# Reading an antibody interface on ribonuclease HI

The target is ribonuclease HI from an unclassified Mycobacterium, possibly just one domain: MTDVVVIHTDGGCRPNPGPGGWGAVLRMRQHVREMCGGEAGSTSNNRMELTAPIMALEALTRPVSVHLYTDSTYVRNGITQWVAGWERNGWLTAAKQPVKNVDLWQRLQIACARHQVEWFWVKG

The starting binder is an antibody Fv: VH: EVQLVESGGGLVQPGGSLRLSCAASGFTVRTRVMHWVRQAPGKGLEWVASIILLADETSYADSVKGRFTISADTSKNTAYLQMNSLRAEDTAVYYCARLLLGLLRFYNGLDYWGQGTLVTVSS VL: DIQMTQSPSSLSASVGDRVTITCRASQSINSRLAWYQQKPGKAPKLLIYSADTLQSGVPSRFSGSRSGTDFTLTISSLQPEDFATYYCQQSLKGIGPWTFGQGTKVEIK

Co-folded model of the target and the binder:
Amino acid sequence: MTDVVVIHTDGGCRPNPGPGGWGAVLRMRQHVREMCGGEAGSTSNNRMELTAPIMALEALTRPVSVHLYTDSTYVRNGITQWVAGWERNGWLTAAKQPVKNVDLWQRLQIACARHQVEWFWVKG
Amino acid sequence: EVQLVESGGGLVQPGGSLRLSCAASGFTVRTRVMHWVRQAPGKGLEWVASIILLADETSYADSVKGRFTISADTSKNTAYLQMNSLRAEDTAVYYCARLLLGLLRFYNGLDYWGQGTLVTVSS
Amino acid sequence: DIQMTQSPSSLSASVGDRVTITCRASQSINSRLAWYQQKPGKAPKLLIYSADTLQSGVPSRFSGSRSGTDFTLTISSLQPEDFATYYCQQSLKGIGPWTFGQGTKVEIK
Repeated sequence: MTDVVVIHTDGGCRPNPGPGGWGAVLRMRQHVREMCGGEAGSTSNNRMELTAPIMALEALTRPVSVHLYTDSTYVRNGITQWVAGWERNGWLTAAKQPVKNVDLWQRLQIACARHQVEWFWVKG
Repeated sequence: EVQLVESGGGLVQPGGSLRLSCAASGFTVRTRVMHWVRQAPGKGLEWVASIILLADETSYADSVKGRFTISADTSKNTAYLQMNSLRAEDTAVYYCARLLLGLLRFYNGLDYWGQGTLVTVSS
Repeated sequence: DIQMTQSPSSLSASVGDRVTITCRASQSINSRLAWYQQKPGKAPKLLIYSADTLQSGVPSRFSGSRSGTDFTLTISSLQPEDFATYYCQQSLKGIGPWTFGQGTKVEIK
């Protein structure tokens, strides 16, 4: 009897790099909630694609089950391939430089830990 | 290398208080979820409490609600368990542990544990 | 509150045996179950999370499975270092409340 919140996310910059935006649509049963935001300063597609799921998950006020859809190859590769290695090596590249967007990756890990999140990749 | 070291256990009378510490190295407690789990002598494991600092969220077992408080100090990279109004049934080895974080599957395991600190509540 | 009932409470086995330990949840917990190994005087060690996913560094002779609310830890060929107590643990709600099973002690026959 556990309800599932279905979330679809999107993000990008126009121009890229440049000002960016993100959006999310959250659905549970008969309720639909739309969220969006922007960044006026210079940002990137990747940062906006990470920001969308973070903002959507943080907006949920209680722990819930979530089916989270993204069309971002960057987000998918991070969650399926890269983050485990980065956790082990302290978030460093081979050149011992900080991995890009560590701040958002770590924020996403905590947002997911609050909930029961399952990821779904979709074509854009 | 990830390491957790508990301290602060000891002998205390019923009704007394103790504060346990869990010093972490190899990771930052601020970006993790920390747990306390206890084990009475000769008994099984019992989950006690958890904290997410970034979300300002805590959770407690019913057996300790209102008596125990989990907290953390990011400047010392240390989690704490303040135990008040102690009872004989609180006698246990207390472990701190951290939640396994990843993004692909549901997270439900404690991947690193300290070696524990013994709390004895006795007259 | 979600009760986790382990069986058996203890068992005796020989090196090389196939060992099966079960854990039943009092309600649906999806796949939010972990298995731990604990040796005397030591902290528990995570073996399996998400019901069937082997933790890094854990030997492949360990496996987990789920059928509804019934969960199974299997050791395909018991080794001398596997004599220990095993616990299941549910984590249906993100950071709690969590509960452990009562434990299963695996002893040398």

The site spans a helical face of the target and a neighboring strand. Binder residues carry the prefix VH or VL, and unprefixed residues are the target's. Numbering is sequential along each chain. Every structure and binding outcome here comes from computation, not experiment. Each trial mutates the baseline, meaning the best design so far.

## The helical face and its surroundings

Problem 1. VH Leu54 rests on Ile110, VH Glu57 forms a salt bridge with Arg114, and VH Leu101 lies against Gln109. Suppose VH Leu54Trp/Glu57Asp/Leu101Phe is introduced. What happens to binding?

Solution. It likely weakens greatly, and no reliable pose emerges. The larger rings may crowd the helix, or the shorter acid may fall short of Arg114, but this trial cannot separate those effects.

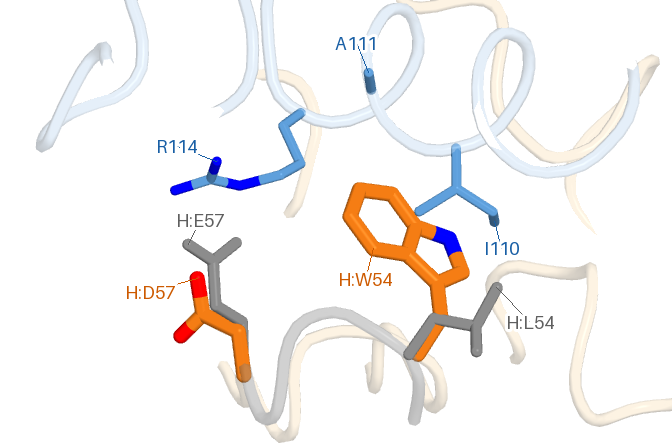
VH Leu54Trp/Glu57Asp overlaid on the baseline pose near Ile110 and Arg114, with old side chains gray, new ones orange and target residues blue. Here and below, any dashes link polar atoms that lie close in one sampled model; the text goes by what most predictions agree on, which may be fewer bonds.

Problem 2. VH Val33 grazes Ile110, while VL Gly94 brushes Ala113 and Arg114. Is predicted binding lower or higher after VH Val33Met/VL Gly94Ser?

Solution. Essentially the same, so the baseline stays. The methionine packs against Ile110 and the serine hydrogen-bonds to the Ala113 backbone, but VH Glu57 loses its packing on Arg114. Gains and losses may cancel.

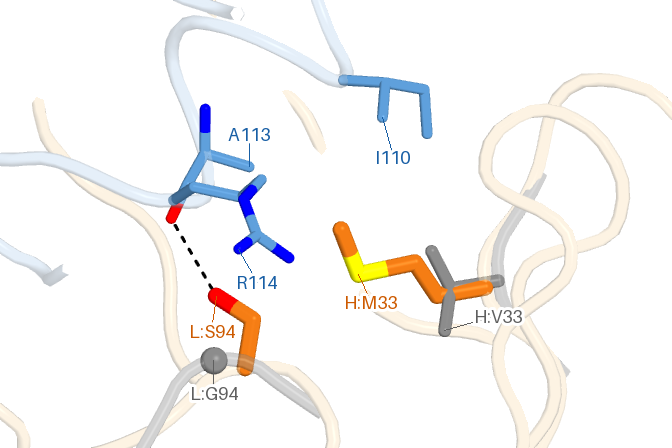
VH Val33Met/VL Gly94Ser near Ile110, Ala113 and Arg114.

Problem 3. VH Leu103 nestles among Ile79, Val83, Trp105, Leu108, Gln109 and Cys112, and its backbone hydrogen-bonds to Trp119. VH Leu99 skims Ala113, and the VL Leu92 backbone bonds to Gln116. Does VH Leu99Ile/VH Leu103Asn/VL Leu92Tyr tighten or loosen the grip?

Solution. It is predicted to loosen it, leaving the pose uncertain. Asparagine is the natural suspect, since a largely hydrophobic pocket offers its amide few partners, though the other mutations may contribute.

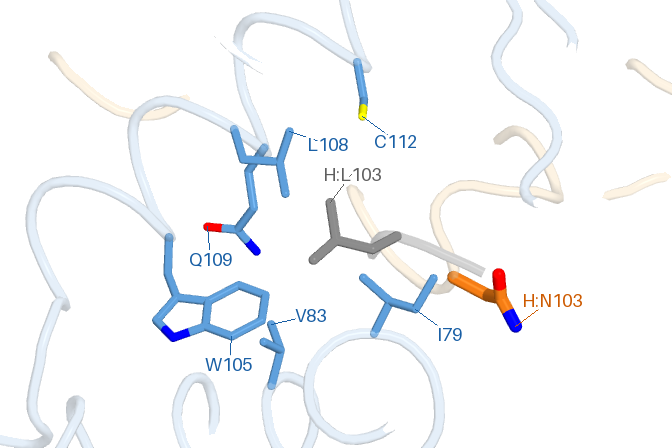
VH Leu103Asn overlaid on the baseline pose among Ile79, Val83, Trp105 and Leu108.

Problem 4. VH Leu103 occupies that pocket, VL Arg32 leans on Gln116, and VL Ile95 has no stable contact. Suppose we introduce VH Leu103Arg/VL Arg32Glu/VL Ile95Val. How does binding respond?

Solution. It probably weakens sharply, with no dependable pose. Burying a charge in the pocket should be costly, and the charge reversal beside Gln116 could add to the loss.

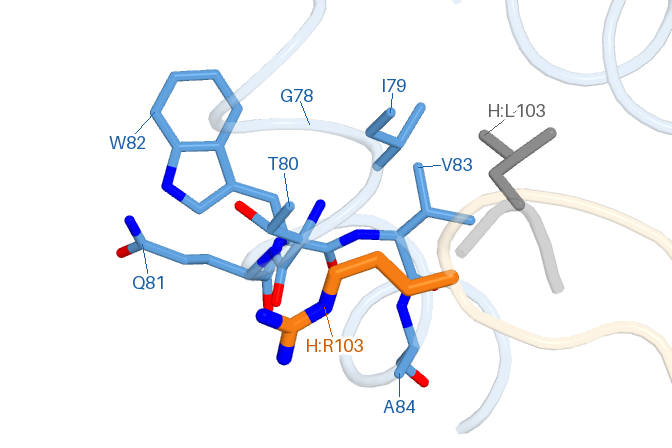
VH Leu103Arg overlaid on the baseline pose near Ile79 and Val83.

## The rim around Arg114 and Gln116

Problem 5. VL Lys93 makes no lasting contact with the target. Is predicted binding lower or higher after VL Lys93Asn?

Solution. Higher, and this becomes the baseline. The asparagine settles against Pro63, VL Gly94 gains a backbone-to-backbone hydrogen bond with Ala113, and VH Ile52 reaches Arg114, although VH Phe106 stops packing on Gln116. A shorter, neutral side chain may let CDR-L3 sit closer.

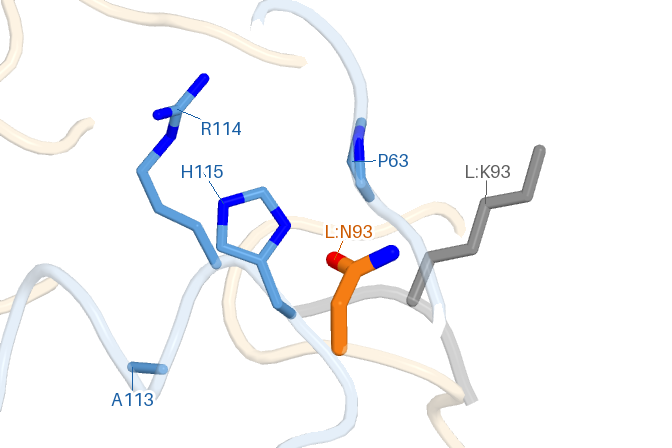
VL Lys93Asn near Pro63, Ala113, Arg114 and His115.

Problem 6. VH Thr31 touches Gln106. VL Arg32 lies on Gln116 and now hydrogen-bonds to the His115 backbone. Does VH Thr31Ser/VL Arg32Tyr tighten or loosen the grip?

Solution. It likely loosens it greatly, and no trustworthy pose results. Tyrosine may be unable to reproduce arginine's backbone bond, while serine gives up a methyl group beside Gln106. Either could matter.

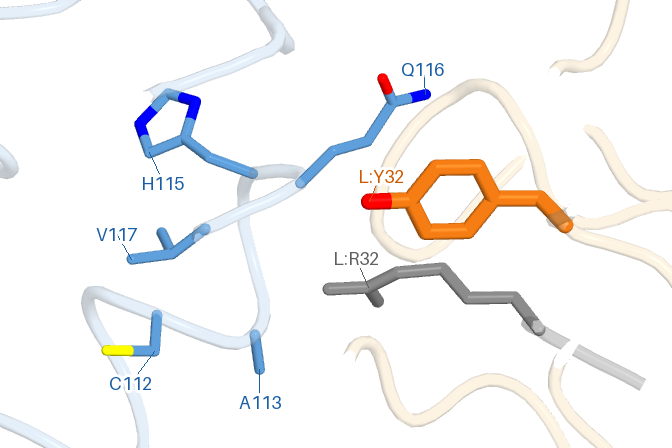
VL Arg32Tyr near His115 and Gln116.

Problem 7. VH Ala55 just reaches Arg114, VH Phe106 grazes Gln116 and Val117, and VH Tyr107 has no regular contact. Suppose VH Ala55Leu/Phe106Pro/Tyr107Phe is introduced. What follows?

Solution. Binding likely improves, and all three mutations join the baseline. The leucine spreads across Glu58, Ile110 and Arg114, while neither other residue holds a contact. Added packing is a plausible cause, though proline could also help by shaping CDR-H3.

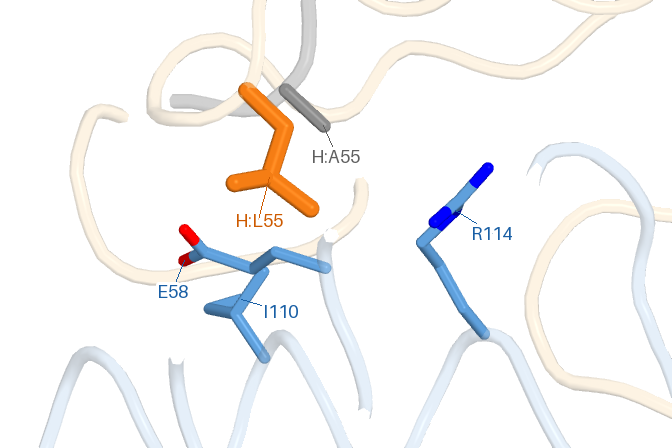
VH Ala55Leu near Glu58, Ile110 and Arg114.

Problem 8. VL Leu92 now packs against Gln116. Is predicted binding lower or higher after VL Leu92His?

Solution. Neither, so the leucine stays. Histidine hydrogen-bonds to Gln116, but VL Asn93 slips off Pro63. This looks like an even trade.

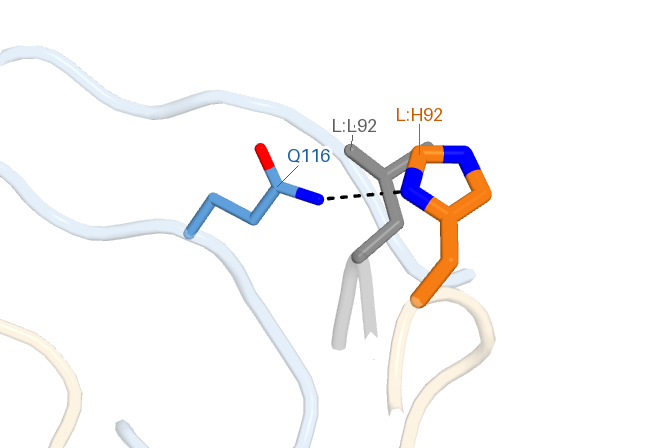
VL Leu92His beside Gln116.

## The VH loops along the helices

Problem 9. VH Thr31 sits against Gln106, and VH Leu100 has no persistent contact. Does VH Thr31Val/Leu100Arg tighten or loosen the grip?

Solution. It is predicted to tighten it, and both mutations enter the baseline. Valine keeps the Gln106 contact and arginine finds no steady partner, so the contacts do not explain the gain.

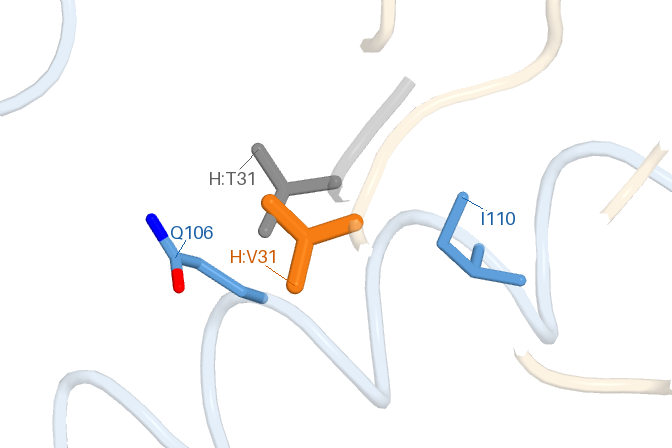
VH Thr31Val near Gln106 and Ile110.

Problem 10. VH Leu101 touches Gln109, VH Leu103 fills the pocket, and VH Leu104 rests on Ile79. Suppose VH Leu101Arg/Leu103Phe/Leu104Arg is introduced. What happens to binding?

Solution. It probably falls steeply, and the pose cannot be assigned with confidence. Phenylalanine is hydrophobic but may be the wrong shape, and two new charges flank it. All three replacements of VH Leu103 have accompanied predicted losses, though none is tested alone.

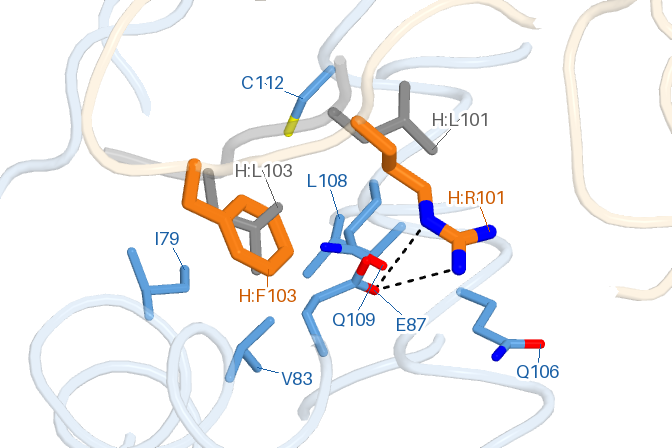
VH Leu101Arg/Leu103Phe near Ile79, Val83, Gln109 and Cys112.

Problem 11. VH Leu55 covers Glu58, Ile110 and Arg114. VL Arg32 bonds to the His115 backbone and, like VL Leu92, touches Gln116. Is predicted binding lower or higher after VH Leu55Glu/VL Arg32Ile/VL Leu92Ala?

Solution. Lower, so the baseline stands. The glutamate forms a salt bridge with Arg114 but approaches the like-charged Glu58. The isoleucine keeps Gln116 without the His115 bond, and the VL Asn93 and VL Gly94 contacts vanish. These costs apparently outweigh the bridge and new backbone bonds from VL Ala92 to Gln116 and VH Leu101 to Gln109.

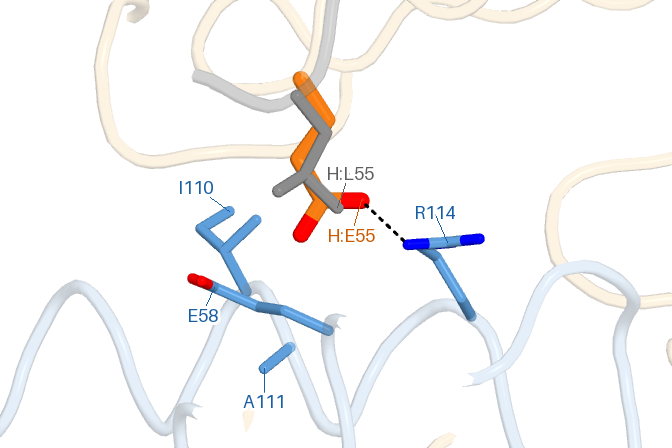
VH Leu55Glu near Glu58, Ile110 and Arg114.

Problem 12. VH Asn108 has no consistent target contact. Does VH Asn108Gly tighten or loosen the grip?

Solution. Neither, likely, and the mutation is not kept. Glycine makes no steady contact either, suggesting that this side chain contributes little.

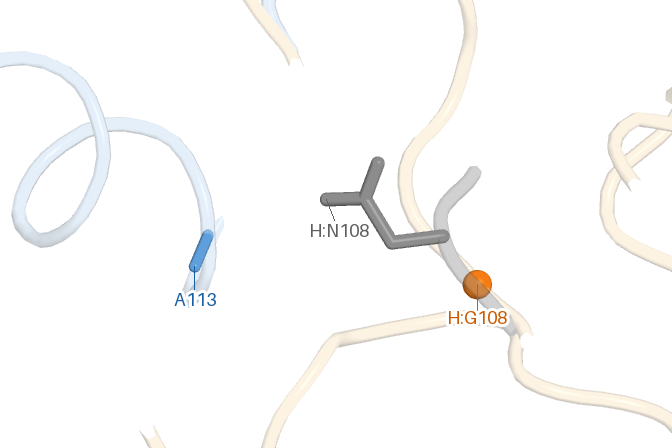
VH Asn108Gly, shown with Ala113.

## CDR-H2 and the VL loops

Problem 13. VH Leu54 lies across Arg107 and Ile110, while VL Arg32 holds His115 and Gln116. Suppose we introduce VH Leu54Trp/VL Arg32Leu. How does binding respond?

Solution. It probably weakens greatly. Tryptophan keeps both helix contacts, the new leucine touches Gln116, and VH Pro106 reaches Gln116 too. However, the His115 bond disappears, along with contacts from VL Leu92, VL Asn93 and VL Gly94. The resemblance to trial 11 suggests that VL Arg32 helps seat CDR-L3, but tryptophan, also present in trial 1, may share the blame.

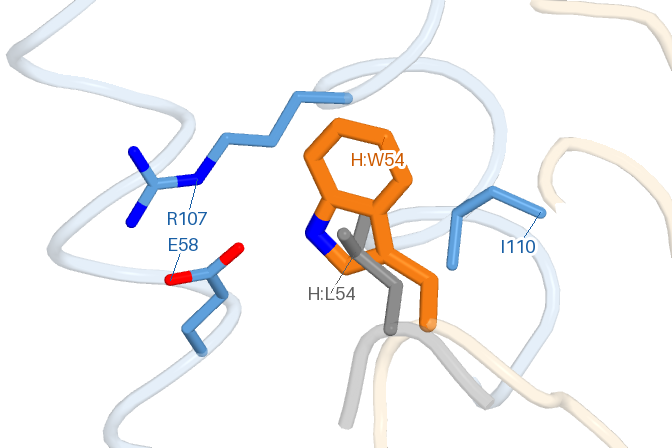
VH Leu54Trp near Glu58, Arg107 and Ile110.

Problem 14. VL Asn30 hydrogen-bonds to Gln116, whereas VL Ile29 and VL Thr53 make no stable contact. Is predicted binding lower or higher after VL Ile29Asp/Asn30Lys/Thr53Ser?

Solution. Higher, and all three are carried forward. The aspartate only brushes Gln116, and the lysine and serine hold no contacts. VL Leu92 exchanges packing on Gln116 for a backbone hydrogen bond. That shift may help, but the contacts offer no clear explanation.

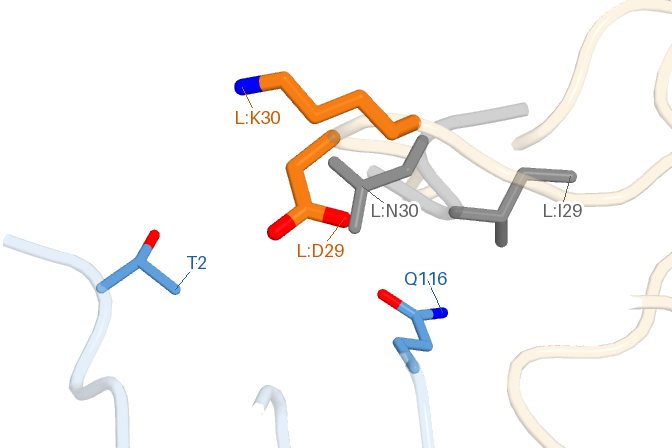
VL Ile29Asp/Asn30Lys, shown with Thr2 and Gln116.

Problem 15. VH Leu104 rests on Ile79, VL Asp29 grazes Gln116, and the VL Leu92 backbone bonds to Gln116. Does VH Leu104Val/VL Asp29Trp/VL Leu92Trp tighten or loosen the grip?

Solution. Probably neither, so the baseline remains. The valine adds Thr80, and VL Trp29 finds no steady partner. VL Trp92 keeps the backbone bond and spreads over Met1, Pro63, Val64, His115 and Gln116, while VL Asn93 moves from Pro63 to Arg114. A broader footprint need not improve predicted binding.

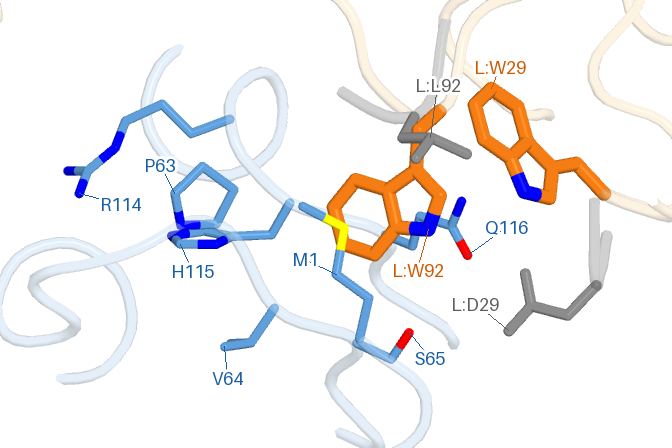
VL Asp29Trp/Leu92Trp near Met1, Pro63, Val64, His115 and Gln116.

## What the target asks of a binder

The best design comes from trial 14 and combines the mutations of trials 5, 7, 9 and 14. Its modelled interface is confident, and it is predicted to bind far better than the starting antibody.

Its sequence is: VH: EVQLVESGGGLVQPGGSLRLSCAASGFTVRVRVMHWVRQAPGKGLEWVASIILLLDETSYADSVKGRFTISADTSKNTAYLQMNSLRAEDTAVYYCARLRLGLLRPFNGLDYWGQGTLVTVSS VL: DIQMTQSPSSLSASVGDRVTITCRASQSDKSRLAWYQQKPGKAPKLLIYSADSLQSGVPSRFSGSRSGTDFTLTISSLQPEDFATYYCQQSLNGIGPWTFGQGTKVEIK

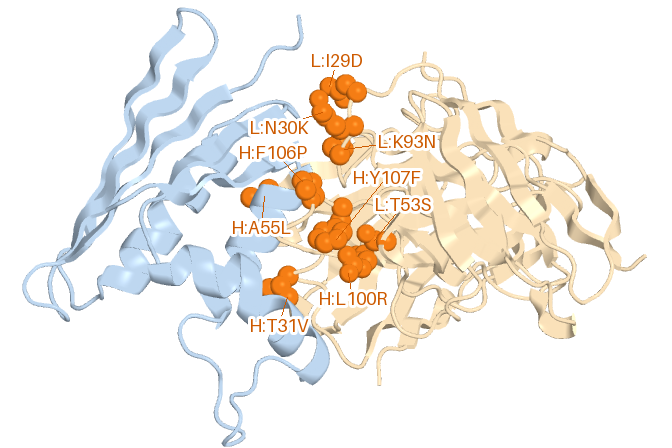
The final complex, with the target pale blue, the binder pale orange and side chains that differ from the start as orange spheres.

The predictions favor an aliphatic core. VH Leu103 fills the pocket lined by Ile79, Val83, Trp105 and Leu108, flanked by VH Leu101 on Gln109 and VH Leu104 on Ile79. VH Ile52, VH Leu54 and VH Leu55 cover Ile110 and its neighbors, and VH Val31 meets Gln106. Two salt bridges persist from the start, though neither is tested alone: VH Arg32 with Glu87, and VH Glu57 with Arg114.

At the rim, the predictions favor a compact, neutral VL Asn93 against Pro63, with backbone bonds from VL Gly94 to Ala113 and VL Leu92 to Gln116. VL Arg32 appears worth keeping, since every variant lacking it is predicted to bind more weakly.

The models argue against polar, charged or aromatic replacements for VH Leu103, tryptophan in place of VH Leu54, and an acid beside Glu58, although each appears only alongside other mutations. Extra rim contacts bring little predicted benefit when they displace existing ones.